The target is a DUF1795 domain-containing protein from Polaromonas sp. A23, and the binder is a 118-residue nanobody. Every structure and every conclusion about binding here is computed rather than measured.

Target sequence: MYKNTVFLKPAGWHELEGKAAANAFPMGTYATSPEPFSENKQFEMGITVQIFSGTQRLRGLEAKKAAVMFVKLALDKHKKEEVLMLSQMPSGDFERTVFRFRDAPPGLKPVIIHQFILANNVTDSMHVFTFESPEDTWAENWAKYGAPVISRLQVVPQLPIN

Starting nanobody: QVQLQESGGGLVQAGGSLRLSCAGSGRTLSNYPVAWFRQAPGKEREFVSSIRDFFGNTVYRDSVKGRFTIARDNAANAVYLQMNSLKPEDTAVYYCAARRNIFRFAYWGQGTQVTVSS

Predicted structure:
Amino acid sequence: MYKNTVFLKPAGWHELEGKAAANAFPMGTYATSPEPFSENKQFEMGITVQIFSGTQRLRGLEAKKAAVMFVKLALDKHKKEEVLMLSQMPSGDFERTVFRFRDAPPGLKPVIIHQFILANNVTDSMHVFTFESPEDTWAENWAKYGAPVISRLQVVPQLPIN
Amino acid sequence: QVQLQESGGGLVQAGGSLRLSCAGSGRTLSNYPVAWFRQAPGKEREFVSSIRDFFGNTVYRDSVKGRFTIARDNAANAVYLQMNSLKPEDTAVYYCAARRNIFRFAYWGQGTQVTVSS
């Protein structure tokens, strides 16, 4: 039984540790990667969870609308052909969004980014789960790490989620 | 693609203040998490502060908390770092960077020198 949305990190992966590494990531971010974290090192593959609490209470924006806005802002960064998947599935007080896109900044290897966004109006929160992997190894890494993690996610209806 | 340009550096006495600006061009900077890094001579680059692209949550290196403030001005397409109570150990080249994905800062400015004399 879980109080919040829970996932199991892949075996042998590192978690965000130390103040220097934590300072490099936005507040409310859990991160795990096969590579050790440091504030100066950029990583190419990993999983993060971003938590946005109090969307209505603190920001005047219900969680389901915050998820729509989050996706709209992310789409503004990408060409239409870079969007590989977008599906929004509302259900009562919550909404599940799948958003996958290609990201190819100049001078860096292309990556695929898969986001699973859980918005919950009852708990007034939005969780953004992200798996990122190099494009050239995406199929293997998704099958081995990404898809299994997403399949193990659980959201318990009507429970407080932070 | 977004291009970043820092400005506002200079020489200042200890206890003084400076305001750094990170101006974006090419694309709207409000769509990116932005961070400030600094690098002193002979040292590795270190994180200073960041501001999220969604809701504007902020993070600060412990040594600058209470002295530095990061803020976004979407109308100016800029991010600012207000630096108060400056110390000689704050002397460094300051860089702004924008994160396009979770693990990588893809866009970097060229840096602006901050020198704090005793």

Residues are numbered sequentially along each chain, without an antibody numbering scheme. In the starting model, the binder's CDR3 lies against a largely nonpolar patch around target Phe25, Phe43 and Met45, beside the acidic Asp103 and Glu132. CDR2 reaches a second patch around target Phe52, Phe70 and Leu73. CDR1 meets target Lys77, and the framework forms salt bridges with target Lys19 and Glu39. All mutations are in the binder, and each mutant is compared with its parent, the best design so far.

Is binding to the target enhanced by the N31H/T58W/F103Y mutant?

Prediction: No, diminished, and the starting design remains the parent. In the parent, CDR1's Asn31 hydrogen-bonds through its backbone to target Lys77, CDR2's Thr58 grazes target Met27, and CDR3's Phe103 nestles among target Phe25, Phe37, Phe43 and Met45. The mutant cannot be placed reliably on the target. A hydroxyl may suit that oily pocket poorly, but any of the three mutations could be responsible.

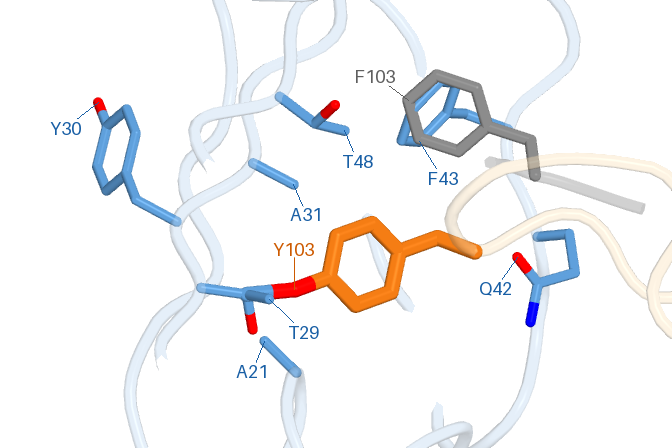
F103Y near target Gln42, Phe43 and Thr48, with the old side chain gray, the new one orange and target residues blue. Throughout, dashed lines are the polar contacts of just the one model drawn; only those that persist from model to model count as bonds in the text.

Should I expect P33W/N101T to leave binding intact, or change it?

Prediction: Change it, for the better, so this mutant becomes the parent. In CDR1, Pro33 makes no lasting contact, whereas tryptophan reaches target Pro26, a good partner for an aromatic ring. In CDR3, Thr101 keeps asparagine's hydrogen bond to target Glu132 and its contact with Ile113, while only resting against target Asp103 instead of bonding to it. Added nonpolar contact may explain the gain, though neither mutation is tested alone.

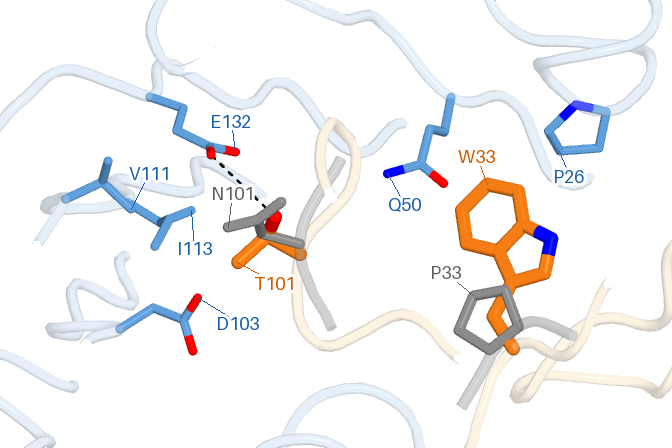
N101T and P33W with target Pro26, Asp103, Ile113 and Glu132.

Y32E/T101I/F103E: keep or toss, binding-wise?

Prediction: Toss; binding worsens greatly. The parent's Tyr32, in CDR1, leans on target Lys77, and the mutant yields no trustworthy pose to compare. Isoleucine at 101 lacks a hydroxyl to offer target Glu132. Glutamate at 103 would bring charge into a nonpolar pocket beside that same acid, a plausible but unproven cause.

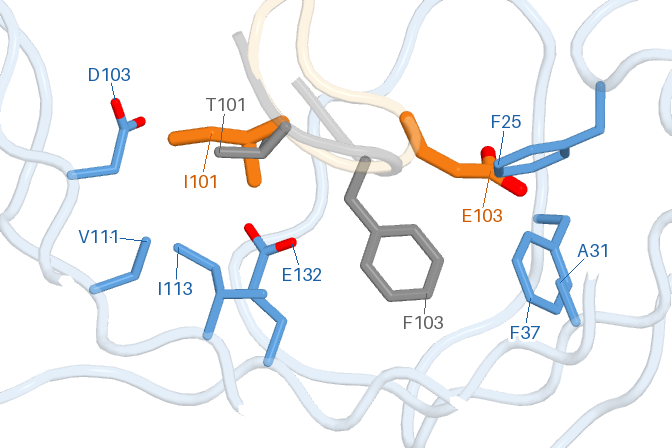
F103E and T101I overlaid on the parent's pose, with target Phe25, Phe37, Ile113 and Glu132.

True or false: relative to the parent, D53M/F54L would favor binding.

Prediction: False; binding would be about the same, and the parent stays. In CDR2, Met53 gives up aspartate's salt bridge to target Lys77. Leu54 still touches target Phe52 and Phe70 but covers less of the patch than phenylalanine. Meanwhile the binder's Arg27 gains contacts with target Lys77, His78 and Asp103, which may offset these losses.

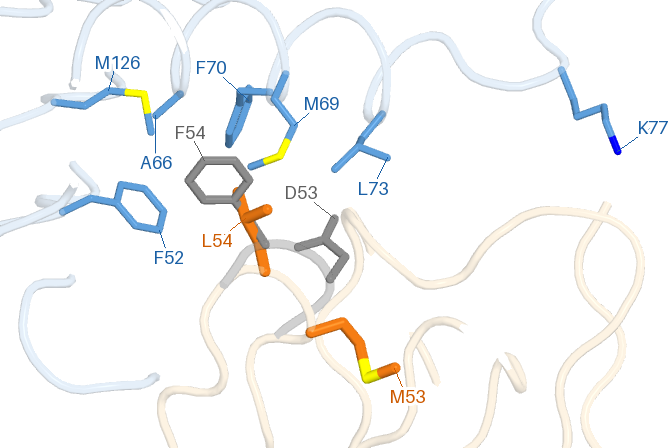
F54L and D53M with target Phe52, Phe70, Leu73 and Lys77.

Suppose R100S were present. Would the nanobody become a poorer binder?

Prediction: No, a better one, and R100S is carried forward. Arg100 in CDR3 hydrogen-bonds to target Lys77 and His78 and forms salt bridges with Glu82 and Asp103. Serine makes just a hydrogen bond to target Asp103, so the local contacts do not explain the gain. A small side chain may let the binder settle better, since its Phe47 and Phe103 now touch target Glu39 and Phe37, respectively.

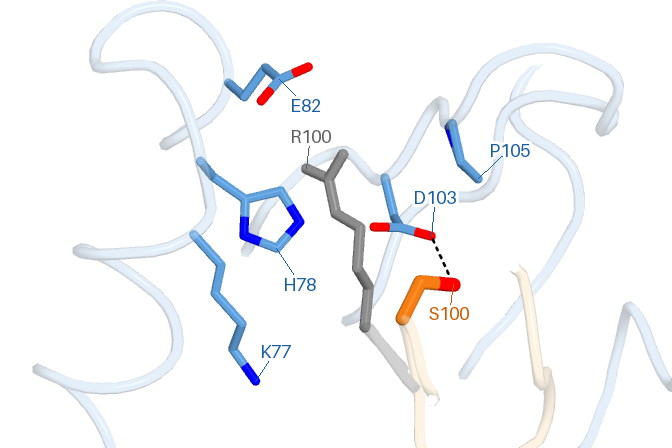
R100S with target Lys77, His78, Glu82 and Asp103.

What consequence does F54L/N57D/F103L have for binding?

Prediction: Binding becomes stronger, and all three mutations pass into the new parent. In CDR2, Asp57 turns a hydrogen bond with target Arg59 into a salt bridge. Leu54 lies against target Phe52, Met69, Phe70 and Leu73. Leu103 loses target Phe37 but keeps the rest of its pocket and the backbone hydrogen bond to Phe43. The new charge pair is an appealing explanation, although its share cannot be separated from that of the leucines.

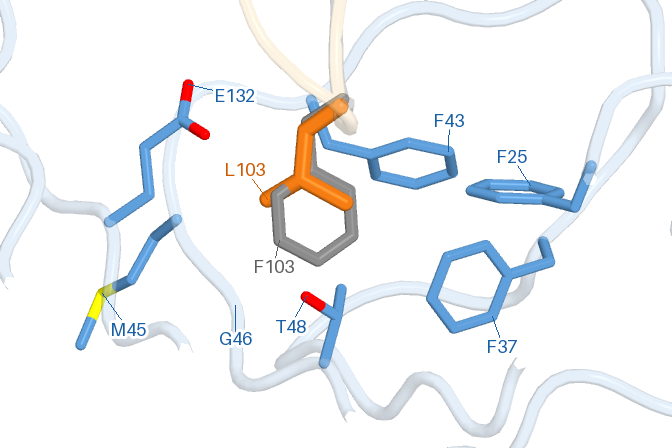
F103L with target Phe25, Phe37, Phe43 and Met45.

Is binding enhanced by the D53S/L103V mutant?

Prediction: No, diminished. Ser53 loses the salt bridge to target Lys77 and only brushes Leu73. Val103 retains only target Phe43 from the pocket that leucine fills, suggesting that valine is too short. Either loss could matter.

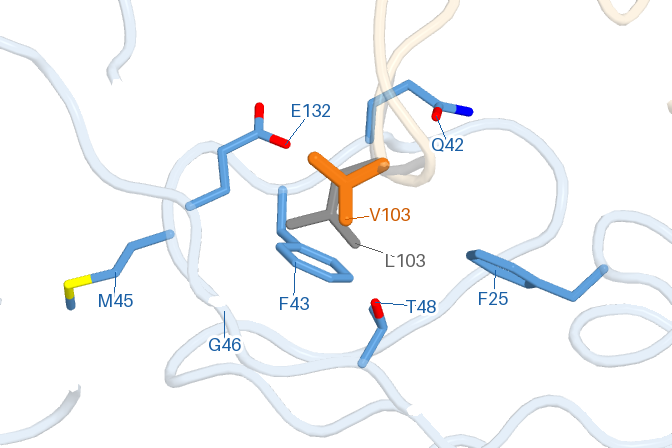
L103V with target Phe25, Phe43, Met45 and Thr48.

Should I expect I102M/A106G to leave binding intact, or change it?

Prediction: Leave it intact, so the parent stays. In CDR3, Met102 exchanges isoleucine's contacts with target Phe25 and Thr48 for Pro26, keeps Gln50, and adds a backbone hydrogen bond to Glu132. Gly106 lacks the methyl group that rests on target Pro105. These small gains and losses may cancel.

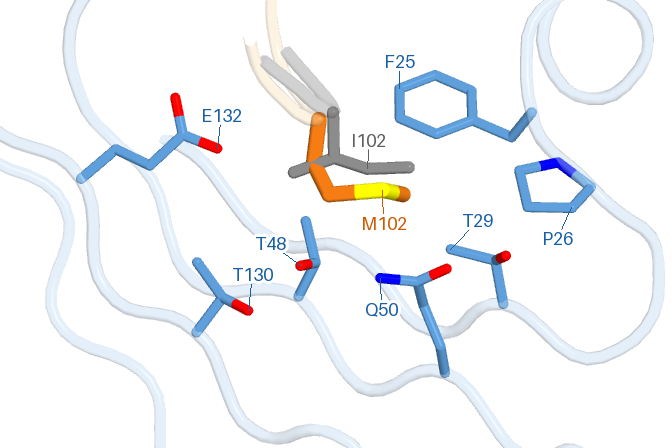
I102M with target Phe25, Pro26, Thr48, Gln50 and Glu132.

F55W/S100F: keep or toss, binding-wise?

Prediction: Toss; binding worsens. In CDR2, Trp55 keeps target Phe52, Thr55 and Arg59 but trades Leu61 for Ala66 and Met69, while the neighboring Leu54 loses target Phe70. Phe100 gives up serine's hydrogen bond to target Asp103 and lies against target Ala74, Lys77, His78 and Phe101. Bulk at 100 may be unwelcome, consistent with R100S, but the tryptophan could also be responsible.

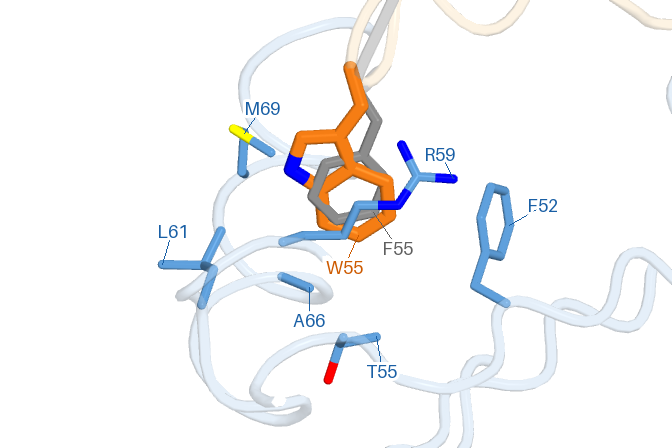
F55W with target Phe52, Arg59, Leu61, Ala66 and Met69.

True or false: relative to the parent, F105Y would favor binding.

Prediction: False; binding would be essentially unaffected, and the mutation is not kept. This CDR3 residue hydrogen-bonds to target Gln42 through its backbone, which tyrosine does just as phenylalanine does. The added hydroxyl finds no target partner.

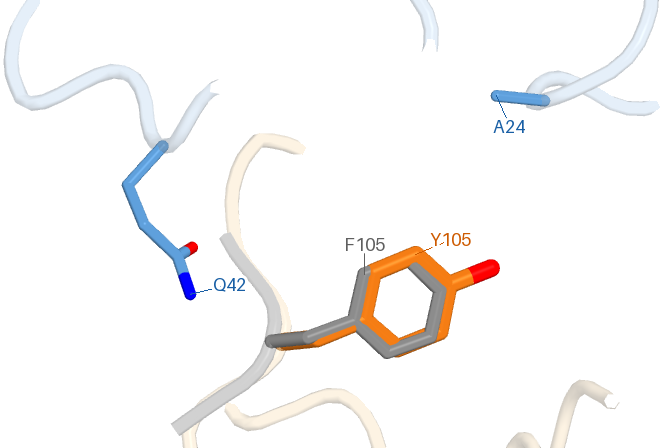
F105Y with target Ala24 and Gln42.

Suppose R27H/L54S/T101A were present. Would the nanobody become a poorer binder?

Prediction: Yes, a poorer one. In CDR1, His27 loses arginine's hydrogen bonds to the backbone of target Asp76 and Lys77. Ser54 no longer reaches target Phe52 or Phe70, and Ala101 keeps target Ile113 but loses the bond to Glu132. The binder's Asp53 also loses its salt bridge. With all three loops giving something up, no single cause stands out.

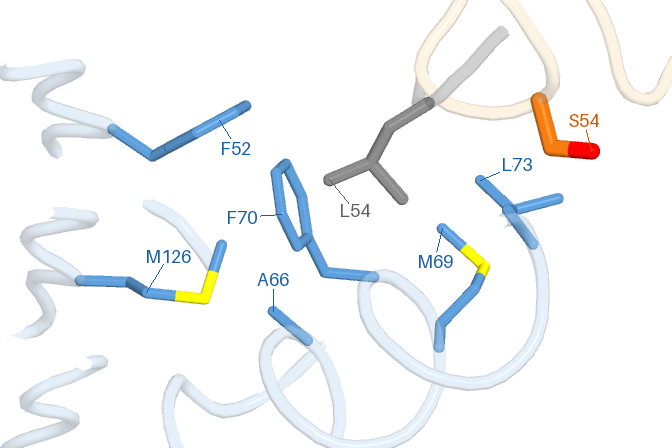
L54S with target Phe52, Met69, Phe70 and Leu73.

What consequence does I102M alone have for binding?

Prediction: None to speak of, and the parent stays. Here methionine touches target Phe25, Thr48 and Gln50, as isoleucine does, and adds a backbone hydrogen bond to Glu132. The site seems to accept either nonpolar side chain.

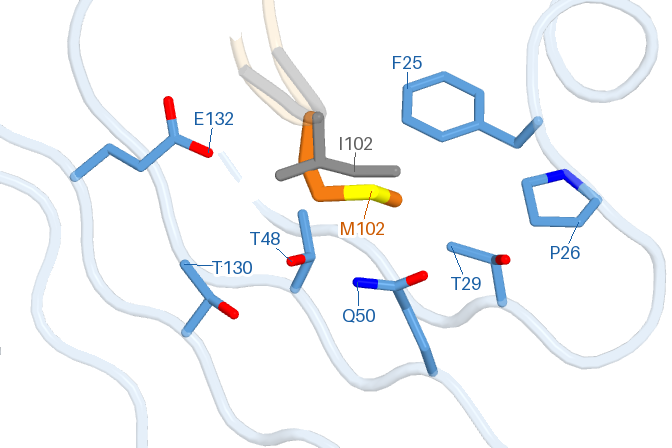
I102M with target Phe25, Thr48, Gln50 and Glu132.

Is binding enhanced by the Y32E mutant?

Prediction: No, essentially unaltered, so Tyr32 stays. Tyrosine leans on target Lys77, whereas glutamate only skims it and forms no salt bridge despite the opposite charge. This suggests that the large predicted loss with Y32E/T101I/F103E comes mainly from one or both CDR3 mutations, although that mutant has a different parent.

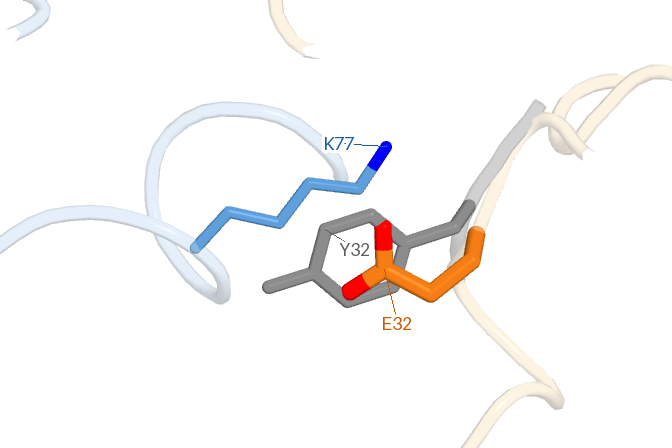
Y32E with target Lys77.

Should I expect I102M/F105Y/A106G to leave binding intact, or change it?

Prediction: Leave it intact, and the parent is retained. Met102 covers the same target residues as isoleucine, Tyr105 keeps the backbone bond to target Gln42, and Gly106 loosens the contact with target Pro105. Combining these tolerated mutations brings no evident benefit.

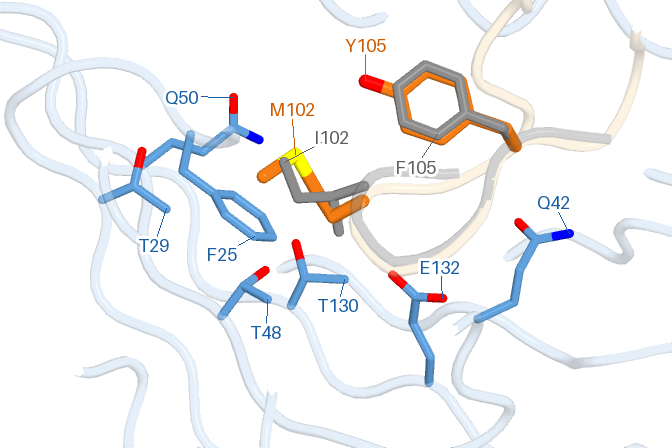
I102M and F105Y with target Phe25, Gln42, Thr48 and Gln50.

D53N/T101S/R104K: keep or toss, binding-wise?

Prediction: Toss; binding worsens. Asn53 still touches target Leu73 but has no charge to pair with Lys77. Ser101 keeps the hydrogen bond to target Glu132 but loses contact with Ile113. In CDR3, the parent's Arg104 lies along target Leu108 and Val111 and bonds to target Asp103 and the Lys109 backbone. Lysine abandons these for target Glu132 and the Phe43 backbone. Each swap is chemically conservative, yet each removes contacts that may matter.

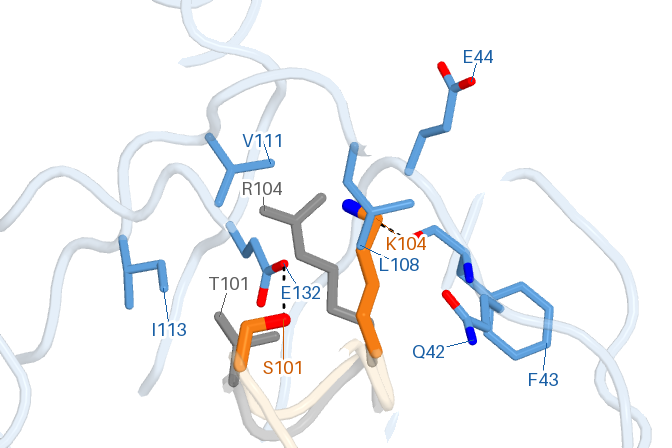
R104K and T101S with target Gln42, Phe43, Val111, Ile113 and Glu132.

True or false: relative to the parent, D53Y would favor binding.

Prediction: False; it would disfavor binding. Tyrosine keeps target Leu73 and adds Phe70 but forfeits the salt bridge to Lys77. This lone mutation suggests that the charge pair is worth more than the added ring contact. D53S and D53N also occur in mutants predicted to be weaker, while D53M/F54L may escape a net loss through compensation elsewhere.

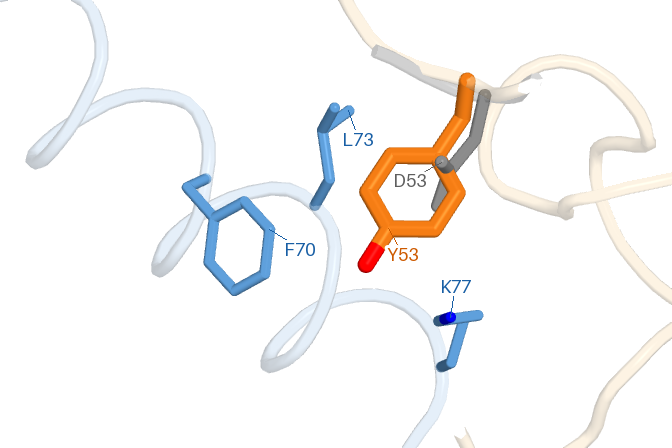
D53Y with target Phe70, Leu73 and Lys77.

The best design overall carries P33W/F54L/N57D/R100S/N101T/F103L. It is predicted to bind far better than the starting nanobody, and its interface is modelled with confidence.

Final nanobody: QVQLQESGGGLVQAGGSLRLSCAGSGRTLSNYWVAWFRQAPGKEREFVSSIRDLFGDTVYRDSVKGRFTIARDNAANAVYLQMNSLKPEDTAVYYCAARSTILRFAYWGQGTQVTVSS

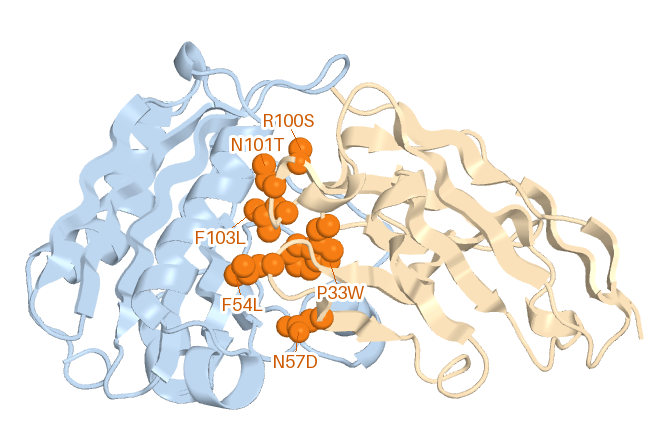
The final complex, with the target pale blue, the binder pale orange and side chains that differ from the start as orange spheres.

For this target, the predictions favor nonpolar side chains in both hydrophobic patches, with polar partners around them. Leucine at binder position 103 suits the pocket at target Phe25, Phe43 and Met45, with isoleucine or methionine beside it at 102. Leu54 and Phe55 cover the patch around target Phe52, and Trp33 reaches target Pro26. Binder Asp53 and Asp57 pair with target Lys77 and Arg59, while Ser100, Thr101 and Arg104 engage target Asp103 and Glu132. Binder positions 32, 105 and 106 tolerate the substitutions tried.

The clearest things to avoid are arginine at 100 and tyrosine at 53, each predicted to be weaker in a single-mutation comparison. On the less certain evidence of combined mutations, the predictions also discourage short, polar or charged side chains at 103, serine at 54, larger rings at 55 and 100, and replacement of Arg27, Thr101 or Arg104.